Target, a bacterial transcriptional regulator of the MerR family: MLINELSKRTGITSHTIRFYEKSGLIKGNRDDTVKSNNYFHYDEETVDKLELIRDAKAIGYTISEIAQLIEAWYSNTFSKDEKVAFLDEKLSSLDQKIKDLKEMKNLISQYKKDVLNDEC

Starting binder, a 69-residue miniprotein: HMTEKERKEAERKFLTIAINRAEAGRAVVQQALKQPSKFSADEREDLENSNDTADLQIGKLKKQLKAVQ

Computed backbone of the complex, before any changes:
Amino acid sequence: MLINELSKRTGITSHTIRFYEKSGLIKGNRDDTVKSNNYFHYDEETVDKLELIRDAKAIGYTISEIAQLIEAWYSNTFSKDEKVAFLDEKLSSLDQKIKDLKEMKNLISQYKKDVLNDEC
Amino acid sequence: HMTEKERKEAERKFLTIAINRAEAGRAVVQQALKQPSKFSADEREDLENSNDTADLQIGKLKKQLKAVQ
């Protein structure tokens, strides 16, 4: 499929898909038998990769971490235990972020109490 | 079933693999940043932030590996 259909199916803009391609997260294939050579073709695996990239970005994975995700799930070089360990690293990172957010929430709650006491 | 020595060896292997993968992921970002004119300012910022985050992750993993002895 061409980039416009890929964009339609994934809900990711063609501009953003090109960003991921230029960054090296995905690859299009050129049909060297076609003389125009203007067209990259993308397969169903690329649809799956883009959906993974979209979901990973929403979770807060960086481009570097997403490159690791793609390698883990699509290269067949990762064992089950290695995939689990990679996910556990992100879960640990998220646990730390939850702790940090609780501290920020407590700080804002204290500021709110200070305002209420001064305004009362 | 597992000895303390076997558990430490498994942890070292895990951390070494994690470091190598984190370095490979950073290399993807660093390779992209070799041609910054291919990217918008916002895209370059995203790549740079990703590189900085990868440096921190790699540093943390290397510290953990050293601590395993």

The binder meets the target with two helices and the loop between them. Its first helix runs along target I63, S64, A67 and Q68 and reaches F78, E82 and A85. Its loop and second helix cover target H15, F19, K22 and S23, and also meet T62 to S64.

All structures and binding effects here are computed and would need experiments to confirm them. Each variant is compared with the parent sequence, meaning the best design so far. Swaps are always in the binder.

## Variant 1

Carrying G to S at position 25 and T to H at position 53, the binder is predicted to bind more weakly than the parent sequence. Binder G25, in the first helix, makes a backbone hydrogen bond to target S64; serine loses it and rests against target Q68. On the second helix, H53 keeps threonine's contact with target T62 and adds E65. Binder V28 shifts from target A67 to G24, suggesting that the first helix seats differently.

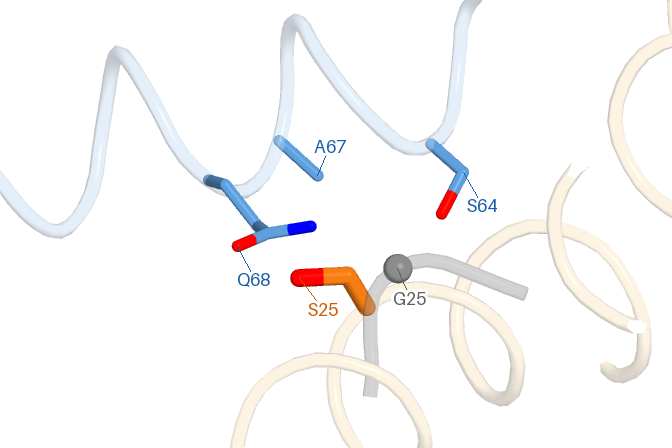
G to S at position 25 by target S64, A67 and Q68, with the old side chain gray, the new orange and the target blue. Each close-up shows one of several predicted models, with close polar atoms joined by dashes; the text counts only contacts that most of the models share.

## Variant 2

If you swap E to F at position 43 and S to Q at position 50, predicted binding drops sharply. No reliable placement emerges, so only the old contacts offer clues. On the binder's second helix, E43 hydrogen-bonds to target H15 and lies against F19, while S50 hydrogen-bonds to the backbone of target I63 and S64. Phenylalanine cannot make glutamate's bond, and glutamine may be too long to replace serine.

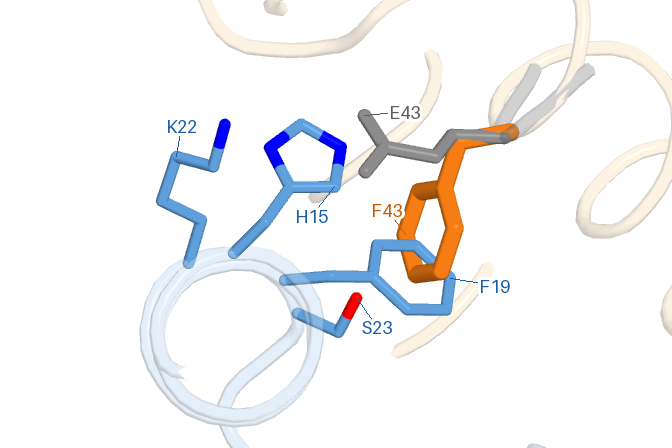
E to F at position 43, laid onto the parent's pose, with target H15, F19, K22 and S23.

## Variant 3

With R to K at position 26 and L to N at position 47, predicted affinity falls far below that of the parent sequence. The binding arrangement becomes uncertain. Binder R26 has a backbone hydrogen bond to target S64, which lysine could in principle keep. Binder L47 leans on target F19, so putting a polar amide against that ring is the likelier problem.

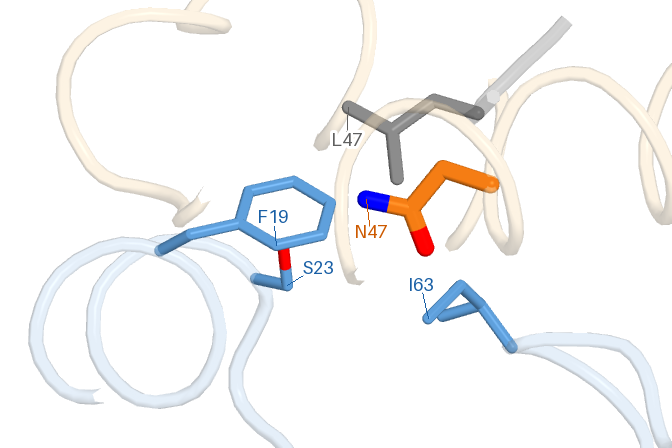
L to N at position 47, laid onto the parent's pose, with target F19, S23 and I63.

## Variant 4

Carrying F to V at position 39 and A to P at position 54, the binder forms a much weaker predicted interaction, with no dependable pose. F39, in the binder's loop, covers target F19, K22 and S23, a span valine probably cannot fill. Binder A54 only grazes target S64, but proline there could distort the second helix.

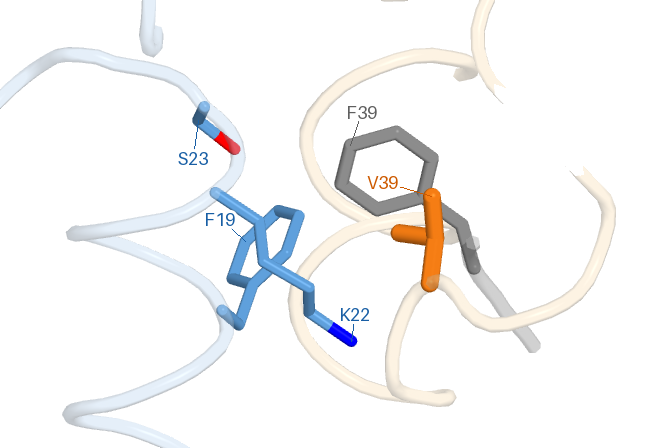
F to V at position 39, laid onto the parent's pose, with target F19, K22 and S23.

## Variant 5

If you swap A to Y at position 32 and S to T at position 50, computed binding goes far down and the fit is unresolved. Binder A32, in the first helix, sits against target S23, where tyrosine may find no room. Threonine keeps a hydroxyl, but its extra methyl could crowd the backbone of target I63 and S64.

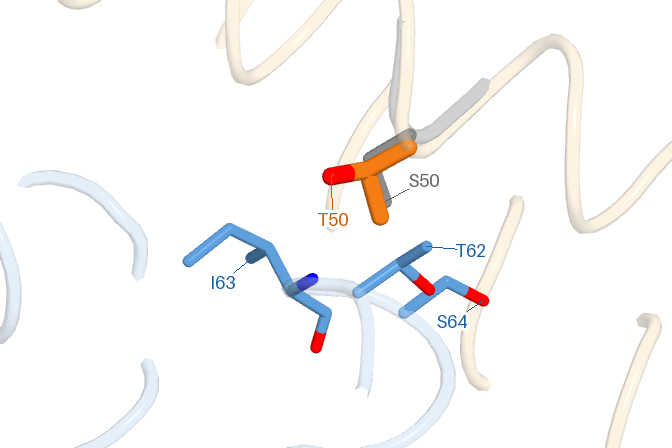
S to T at position 50, laid onto the parent's pose, with target T62, I63 and S64.

## Variant 6

With R to A at position 21 and G to D at position 25, predicted affinity is greatly decreased, and the complex cannot be modelled with confidence. Binder R21 lies along target Q68 and F78 and forms a salt bridge with E82, all beyond alanine's reach. Aspartate adds bulk and charge where glycine lets the backbone approach target S64.

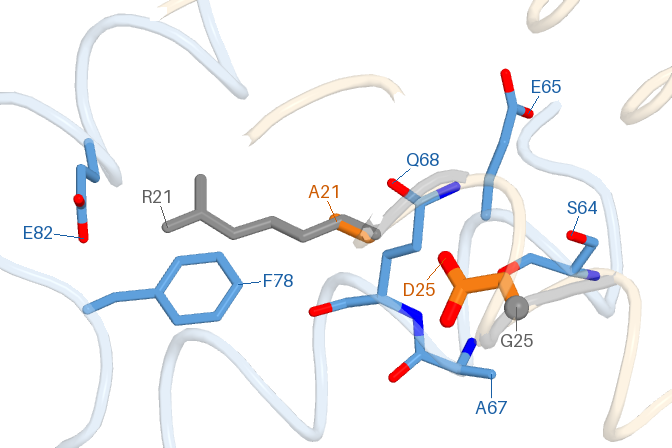
R to A at position 21 and G to D at position 25, laid onto the parent's pose, with target S64, E65, A67, Q68, F78 and E82.

## Variant 7

Carrying I to V at position 17 and D to I at position 46, the binder is predicted to bind more strongly than the parent sequence. Position 17, in the first helix, skims target E82 with either residue. Position 46, in the second, trades a salt bridge with target K57 for contact with F19. Covering more of that hydrophobic ring plausibly outweighs the lost charge pair, though the swap is not tested alone. This variant becomes the parent sequence.

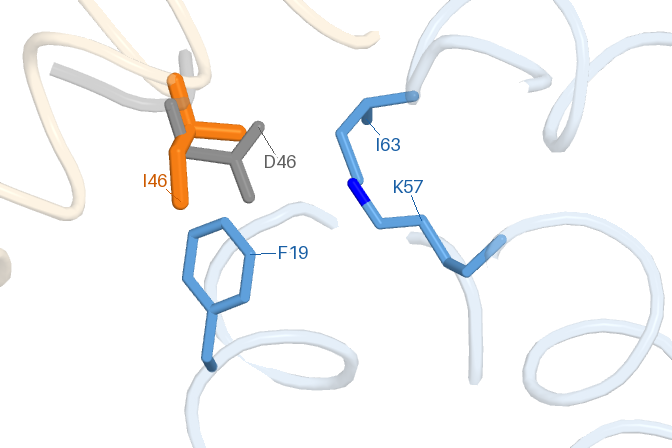
D to I at position 46, with target F19, K57 and I63.

## Variant 8

If you swap G to Y at position 25 and I to V at position 46, predicted binding falls steeply, leaving no trustworthy pose. Tyrosine probably obstructs the close approach to target S64, while valine offers target F19 one carbon fewer than isoleucine.

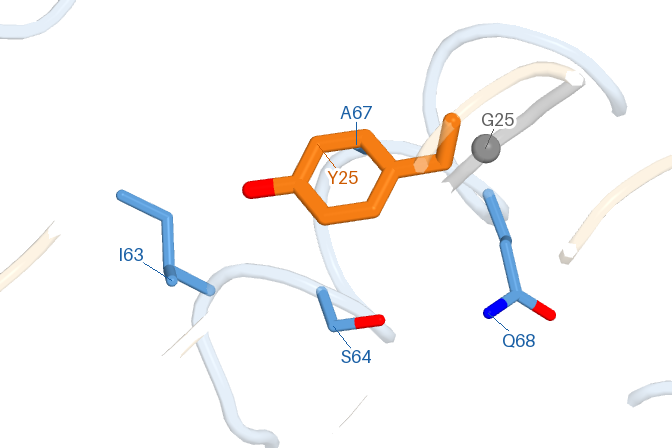
G to Y at position 25, with target I63, S64, A67 and Q68.

## Variant 9

With A to I at position 32 and F to M at position 39, modelled affinity is far lower and the binder's placement is doubtful. Both swaps stay hydrophobic, so shape may be the issue. Isoleucine is bulkier beside target S23, and methionine lacks the flat ring that covers target F19, K22 and S23.

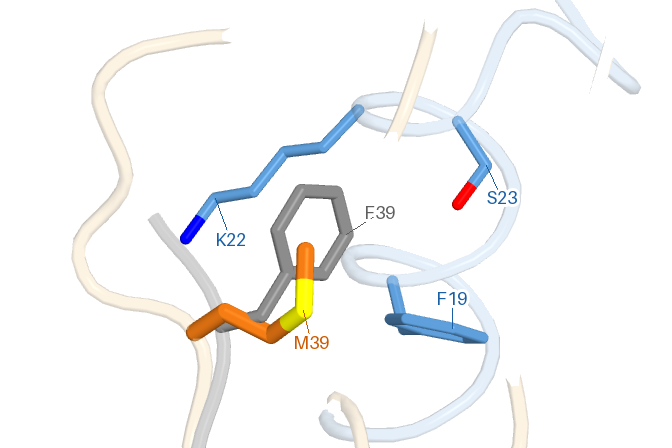
F to M at position 39, with target F19, K22 and S23.

## Variant 10

Carrying E to A at position 43 and S to N at position 50, the binder has a much weaker predicted interaction and no well-defined fit. In the current parent, E43 forms a salt bridge with target K22 as well as its bond to H15; alanine can make neither. Asparagine may be too large for serine's spot against the backbone of target I63 and S64.

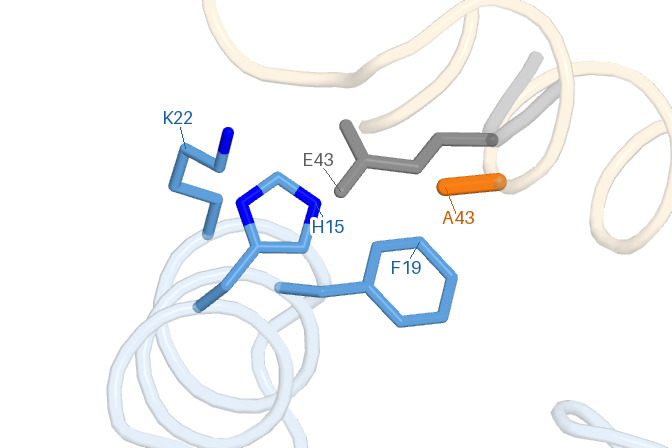
E to A at position 43, laid onto the parent's pose, with target H15, F19 and K22.

## Variant 11

If you swap V to I at position 17 and A to N at position 22, predicted binding goes up. Position 17 still only brushes target E82. In the first helix, A22 hardly reaches target S64 and Q68, whereas N22 hydrogen-bonds to Q68 and E89. Binder R21 gives up its links to target E82 and the T77 backbone, gaining a hydrogen bond to Q68 and contact with F86. This polar network likely explains the gain, and the variant becomes the parent sequence.

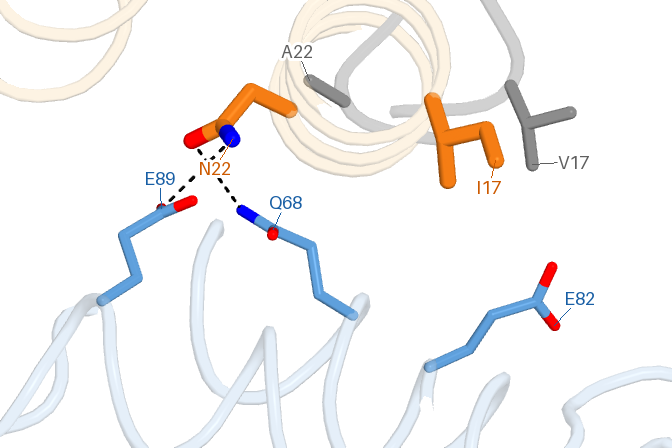
A to N at position 22 and V to I at position 17, with target Q68, E82 and E89.

## Variant 12

With R to Q at position 21 and E to S at position 43, predicted affinity decreases greatly, and no credible pose is found. Binder R21 now pairs with target E89 and contacts Q68, F78 and F86, while binder E43 pairs with target K22. Shorter, neutral residues cannot keep either salt bridge.

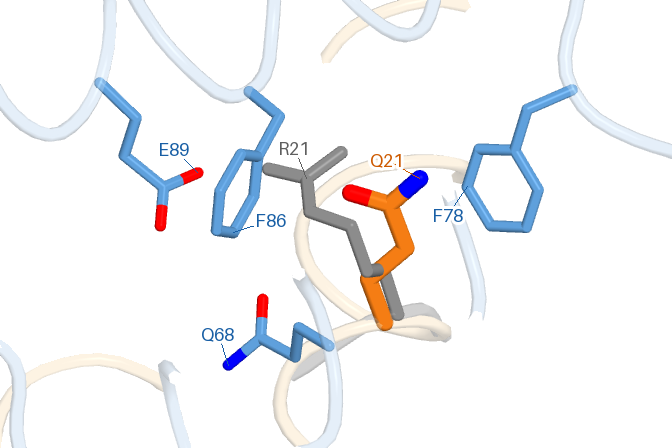
R to Q at position 21, laid onto the parent's pose, with target Q68, F78, F86 and E89.

## Variant 13

Carrying N to E at position 22 and A to G at position 54, the binder is predicted to bind far more weakly. Asparagine's bonds to target Q68 and E89 give way to a negative charge close to E89, which probably repels it. Glycine loses alanine's faint contact with target S64 and may loosen the second helix.

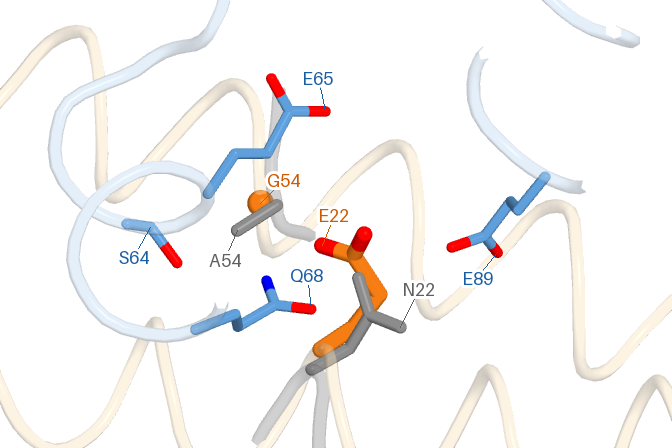
N to E at position 22 and A to G at position 54, with target S64, E65, Q68 and E89.

## Variant 14

If you swap I to E at position 17 and N to S at position 22, computed binding goes down. Binder E17 makes no lasting contact, and its charge is a poor match for target E82. Binder S22 just grazes target S64 and seems too short to bond with Q68 and E89. Binder R21 also loses its hold on target Q68, suggesting that N22 helps support it.

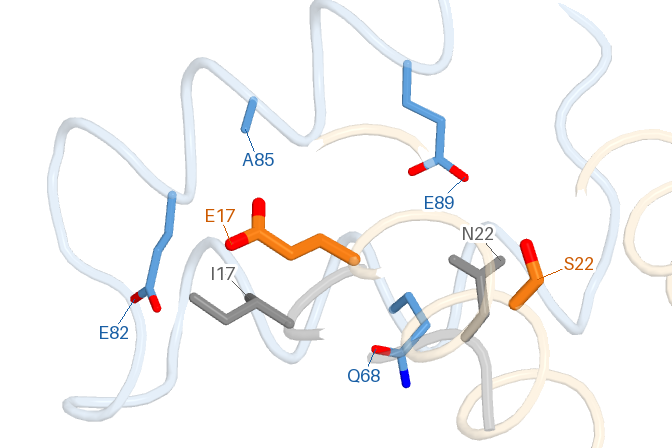
N to S at position 22 and I to E at position 17, with target Q68, E82, A85 and E89.

## Variant 15

With A to D at position 18 and L to Q at position 47, predicted affinity drops far below the parent's, and the docking is unreliable. Binder A18 lightly meets target E89, so aspartate could bring like charges together. Glutamine puts a polar group where leucine nestles against target F19 and I63.

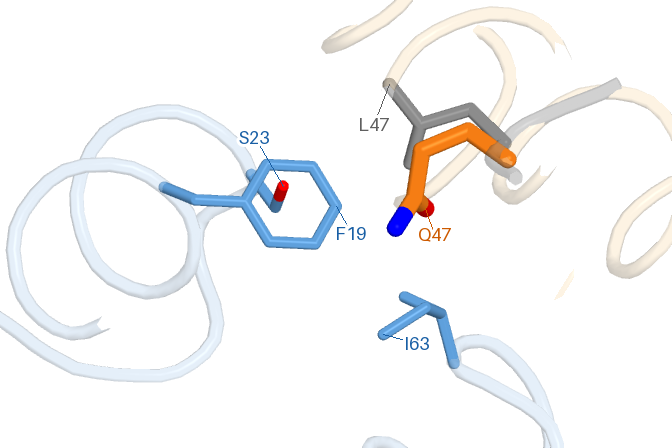
L to Q at position 47, laid onto the parent's pose, with target F19, S23 and I63.

## Variant 16

Carrying I to V at position 17 and T to Q at position 53, the binder forms a stronger predicted interaction than the parent sequence. Binder V17 sits more fully against target E82 than isoleucine does, and Q53 keeps threonine's contact with target T62. These small changes do not clearly explain the gain. Both swaps are kept.

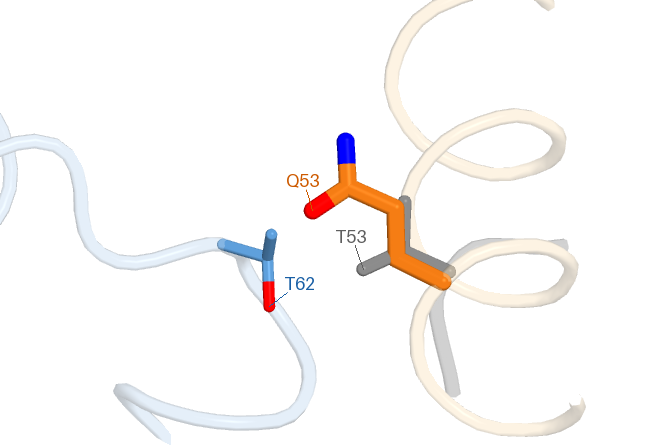
T to Q at position 53, with target T62.

## The best design

Variant 16 is the best overall, with a confidently modelled interface and far better predicted binding than the start. It carries I to V at position 17, A to N at position 22, D to I at position 46 and T to Q at position 53.

Final binder: HMTEKERKEAERKFLTVAINRNEAGRAVVQQALKQPSKFSADEREILENSNDQADLQIGKLKKQLKAVQ

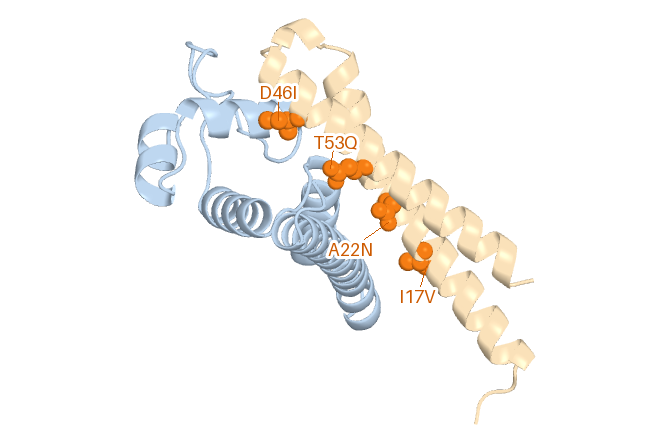
The final complex, with the target pale blue, the binder pale orange and side chains that differ from the start as orange spheres.

## What this target wants

Every variant changes two residues, so preferences at single positions are inferences. The predictions favor hydrophobic cover for target F19 from binder F39, I46 and L47, with binder V29 and L47 against target I63. Beside this patch, they favor glutamate at binder position 43 to engage target H15 and K22. Around target Q68 and E89, they favor a long, positive arginine at binder position 21 and a neutral, hydrogen-bonding asparagine at 22.

Where the chains come close, small binder residues fare best: G25 by target S64, A32 by target S23, and S50 against the backbone of target I63 and S64. Binder positions 17 and 53 look more tolerant, with valine and glutamine the best predicted pairing tried.

The predictions argue against bulk at the tight spots, polar replacements for binder L47, loss of the ring at binder position 39, proline within the second helix, and acidic residues facing target E82 or E89.